Shaping a minibinder against a phosphoribosyl 1,2-cyclic phosphodiesterase

The starting design was an 88-residue minibinder, two helices and an acidic tail, set against a phosphoribosyl 1,2-cyclic phosphodiesterase from Bacteroidota. All structures and binding outcomes here were computed, and none was measured.

Target: MAPKQHMHIRFLGTGTSQGVPVIACNCAVCQSQNPLDKRLRCSILITVRDTTFVIDAGPDFRQQMLRENITDIDAILLTHEHKDHIAGLDDIRPFNFLKQKAIDVFAEQRVIDAIKQEFSYVFAKEKYPGIPIMNIHPISETQFSYKSIPISPIRVLHWNLPILGFRIQSLAYISDASYIAPKELQKLENLDVLIINALRFKKHYSHFNVEDALAIVEQVKPKQAYFTHISHLMGFHEQVQQQLPTHVHLAYDGLTLTI

Starting binder: QEKSLEELIEEAEEYFADMEEMIENSYEEFEERLENATSLDELRKAAKRFIRFLRFLLSQAEKFVKYNLGDDGFFDFDDDDDDDDFDF

The binder's first helix lay across the target's Tyr179 and Pro182. Its second ran from the target helix bearing Ala215 and Gln219 toward Leu157, and its tail reached loops around the target's Arg200 and His207.

The first step was Q60R, in the second helix, and the design ranked far worse. The binder's Gln60 had rested on the target's Tyr179 and hydrogen-bonded to the backbone of Ser178 and Ile180. With arginine, no reliable pose emerged. A neutral amide can both donate and accept hydrogen bonds, and the longer, charged side chain probably could not take its place.

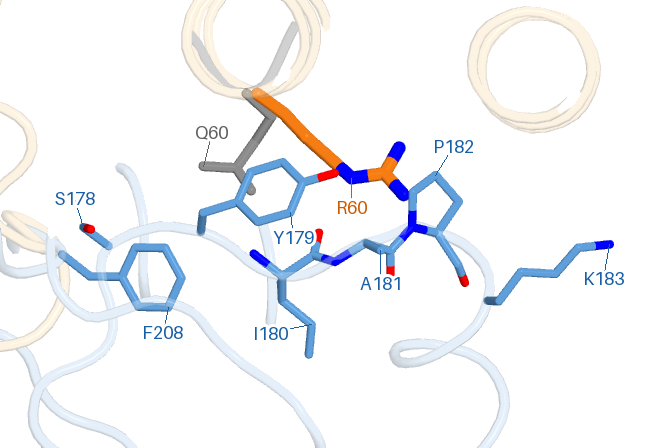
Q60R laid onto the earlier pose near target Ser178, Tyr179 and Ile180, with the old side chain gray, the new one orange and target residues blue. Each close-up shows one of several predicted models, with close polar atoms joined by dashes; a bond that most other predictions lack is treated as absent in the text.

With E14W+Y15I+S59Y+F86S, predicted affinity fell sharply, and again the binder had no dependable placement. Of the replaced residues, only Tyr15 had made substantial contact, against the target's Tyr179 and Pro182. Losing that ring may have hurt, but the four mutations could not be separated.

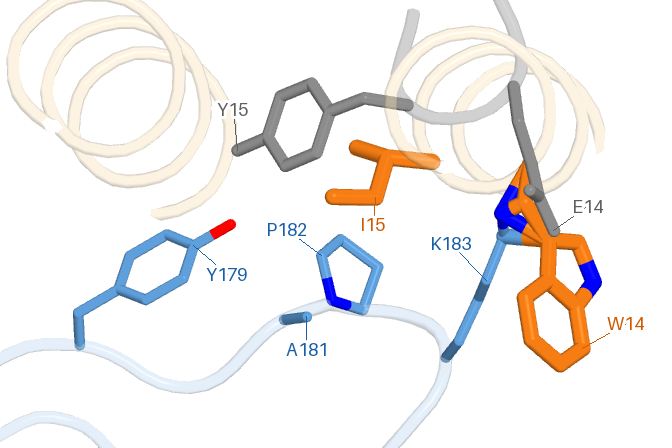
Y15I and E14W beside target Tyr179, Pro182 and Lys183.

F56Y ranked worse. In the second helix, tyrosine touched the same target residues as phenylalanine had: Asp212, Ala215 and Ile216. The contacts therefore did not explain the drop, though a hydroxyl may be costly to bury in this largely nonpolar spot.

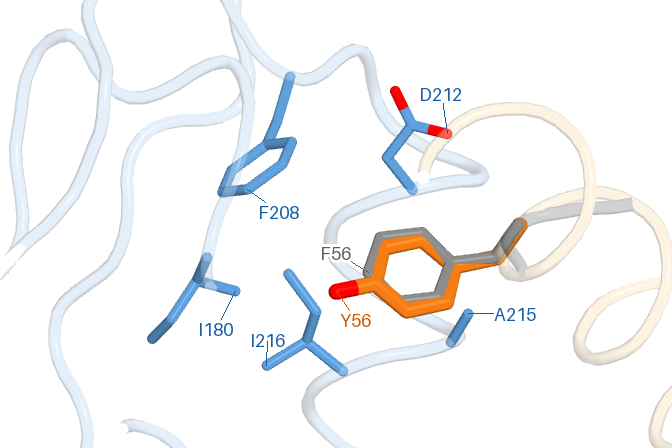
F56Y among target Phe208, Asp212, Ala215 and Ile216.

Next came M22L, in the first helix, and predicted affinity rose. Leucine sat against the target's Pro182, as methionine had. Elsewhere, the binder's Ser26 gained a hydrogen bond to the target's Gln219, and its Phe56 reached Phe208. The less flexible leucine may have seated the helices better. This became the best design so far.

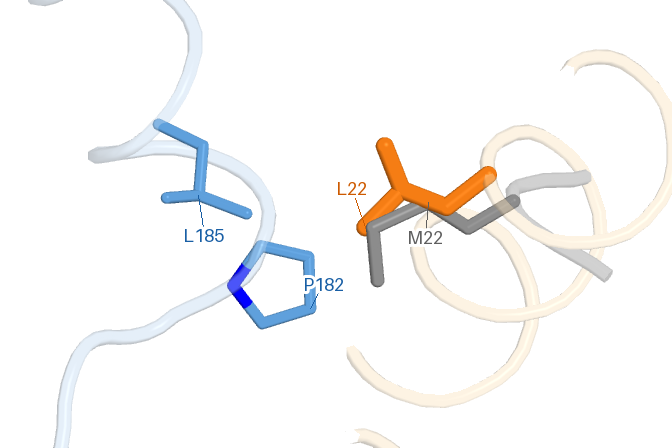
M22L next to target Pro182 and Leu185.

F53V left predicted affinity about the same. Valine in the second helix still met the target's Gln219, so the large ring seemed dispensable. A few other contacts slipped, including the new hydrogen bond from the binder's Ser26. The mutation was set aside.

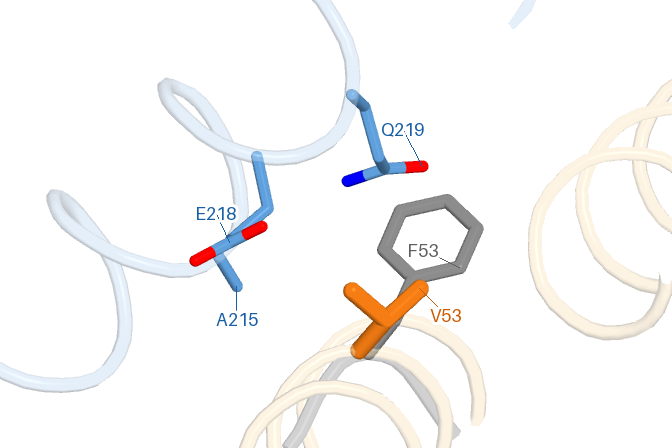
F53V facing target Ala215, Glu218 and Gln219.

E14Q also ranked about level and was not kept. In the best design so far, Glu14 of the first helix formed a salt bridge with the target's Lys183, whereas glutamine held no lasting contact. That charge pair apparently contributed little, as is common where water competes.

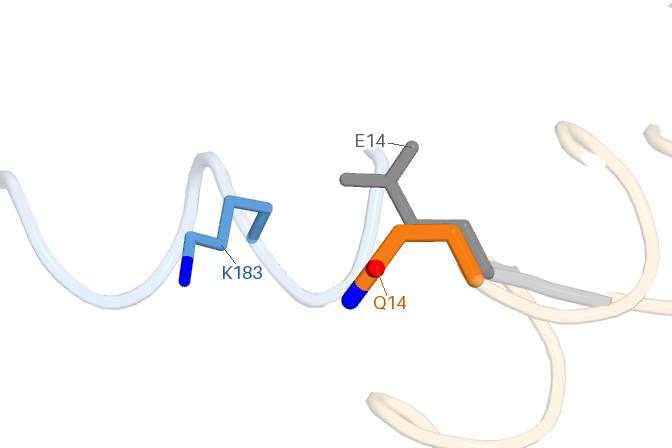
E14Q near target Lys183.

For F53V+L57H+K66Y+Y67H, all in the second helix, predicted affinity was higher. The binder's Leu57 and Lys66 had lacked stable partners. Now His57 hydrogen-bonded to the target's Gln219, and Tyr66 lay against Trp159. His67 kept the old tyrosine's contact with the target's Leu157, added Trp159 and Asn160, and hydrogen-bonded to the Trp159 backbone. Val53 shifted to the target's Glu218, while the binder's Arg52 lost its salt bridge there.

Since F53V alone had been neutral, the gain plausibly came from the new ring contacts and hydrogen bonds, though no single mutation could be credited. All four joined M22L in the best design so far.

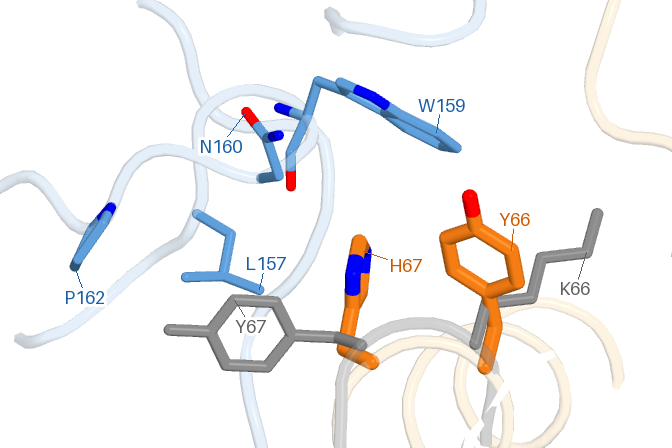
Y67H and K66Y alongside target Leu157, Trp159 and Asn160.

E32A made no real difference to the ranking. Neither glutamate nor alanine at this first-helix position engaged the target, and the small shifts in the tail's contacts had no evident effect. The mutation was dropped.

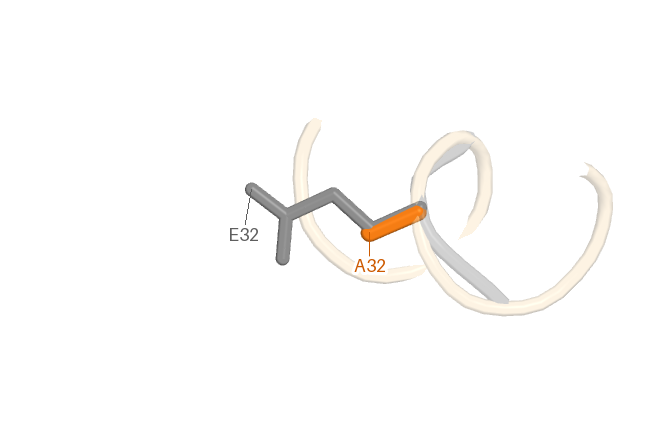
E32A, with no target residue close enough to draw.

After N68S, predicted affinity was essentially unchanged, and the mutation was not retained. This second-helix position had no persistent contact with either side chain. In the tail, Asp87 lost its hydrogen bond to the target's His207, and Phe88 lost one to His82, suggesting that those bonds were not critical.

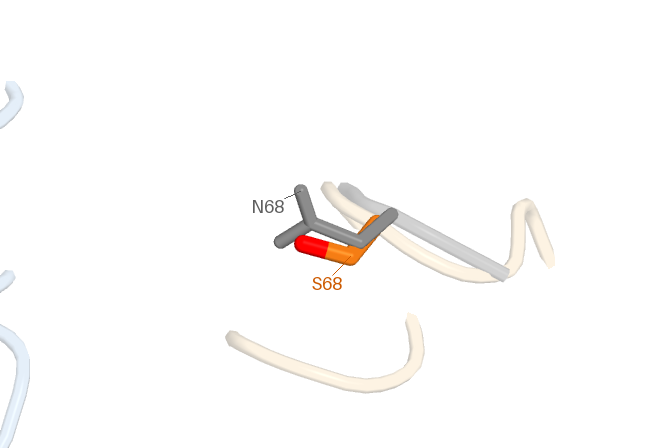
N68S, with no target residue within drawing range.

E29W+F56L+F77Y+D81M ranked far worse. Trp29 still touched the target's Lys221 but could not form glutamate's salt bridge. Leu56 kept the target's Ala215 and Ile216 while losing Phe208 and Asp212. In the tail, Tyr77 stayed on the target's Trp159, and Met81 found Tyr205. The binder's Gln60 also lost its hydrogen bond to the Ser178 backbone. An underfilled site at position 56 was a plausible cause, although this step did not isolate it.

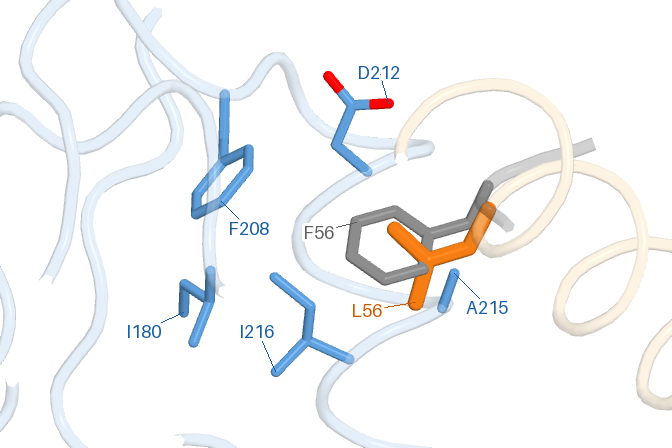
F56L among target Phe208, Asp212, Ala215 and Ile216.

With R33H+V53L+Q60F+H67Y, predicted affinity was much lower, and the complex could not be modelled with confidence. The mutations replaced Arg33, which had paired with the target's Glu218, and Val53, which had leaned on it. They also removed the side chains of Gln60 and His67, both hydrogen-bonded to the target's backbone. Given the earlier result with arginine, Q60F was the leading suspect, but the others may have contributed.

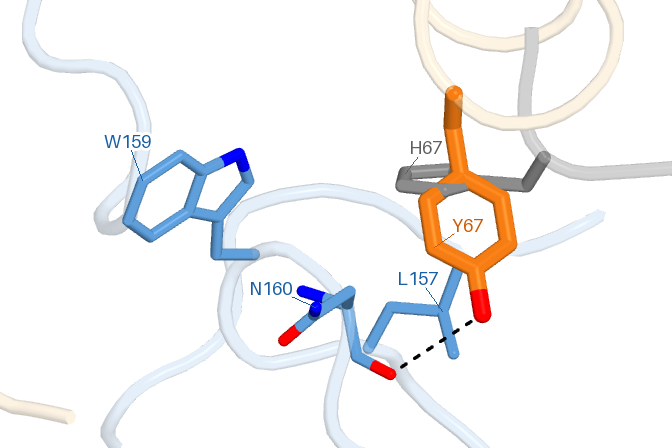
H67Y beside target Leu157, Trp159 and Asn160.

E14S+L22T+E29Y+F86W ranked about the same as the best design so far and was not adopted. Ser14 and Tyr29 gave up salt bridges to the target's Lys183 and Lys221. Thr22 only grazed the target's Pro182, Leu185 and Gln219, where leucine had fitted closely. In the tail, Trp86 gained contact with the target's Gln18 and Val22. Gains may have offset losses, or each change may have mattered little.

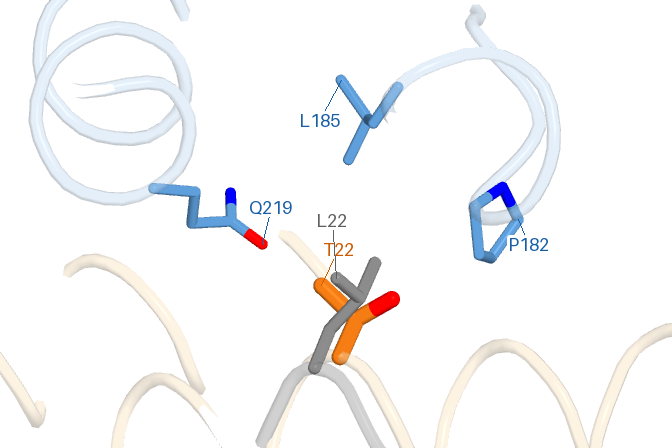
L22T near target Pro182, Leu185 and Gln219.

Predicted affinity fell with L22V+Q60L+D79A+D87H. Val22 made only glancing contact with leucine's former partners. Leu60 remained on the target's Tyr179 but could not make glutamine's hydrogen bonds. In the tail, Ala79 picked up the target's Tyr205, while His87 lost aspartate's hydrogen bonds to Ser17, His207 and His229. It also removed a negative charge near the target's Asp84 and Asp176, but any relief was evidently insufficient. The lost polar contacts offered a likely explanation, without singling out one mutation.

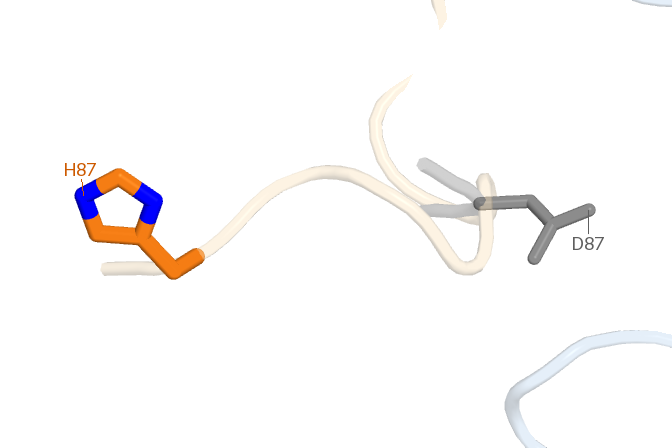
D87H with the old binder laid onto the new pose, and no target residue close enough to draw.

I9V left the ranking about where it was and was not kept. Neither side chain, early in the first helix, had a steady hold on the target, so trimming a carbon presumably changed little.

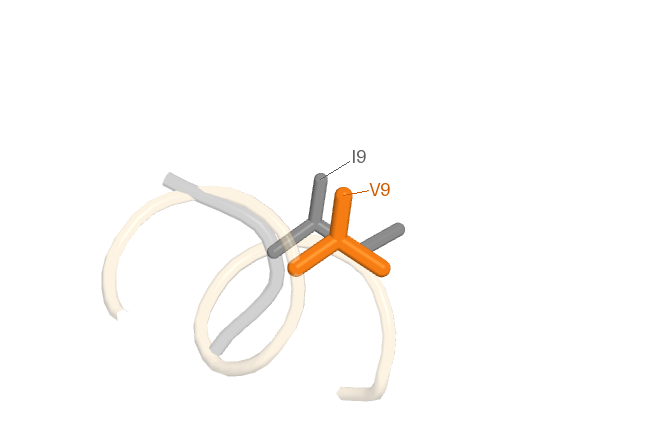
I9V, with no target residue near enough to show.

The best design overall carried M22L+F53V+L57H+K66Y+Y67H. It ranked better than the start, and its interface was predicted with confidence.

Final binder: QEKSLEELIEEAEEYFADMEELIENSYEEFEERLENATSLDELRKAAKRFIRVLRFHLSQAEKFVYHNLGDDGFFDFDDDDDDDDFDF

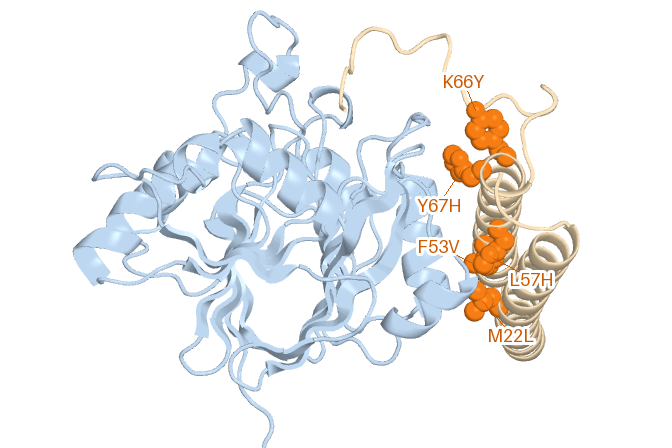
The final complex, with the target pale blue, the binder pale orange and side chains that differ from the start as orange spheres.

For this target, the predictions favored glutamine at binder position 60, hydrogen-bonded to the backbone around the target's Tyr179, and phenylalanine at 56, against Phe208, Ala215 and Ile216. Every variant that replaced either ranked worse, although only Q60R and F56Y were tested alone. Leucine was preferred to methionine at 22, beside the target's Pro182. His57 near the target's Gln219, with Tyr66 and His67 at Trp159, was favored as a group, and valine sufficed at 53.

The predictions gave weaker support for keeping the binder's Tyr15 and Asp87, which were changed only in combinations. Its positions 9, 32 and 68 tolerated the substitutions tried, and the salt bridges from 14 and 29 appeared expendable. The changes to avoid were a long, charged or purely hydrophobic side chain at 60, and an added hydroxyl, or probably a smaller side chain, at 56.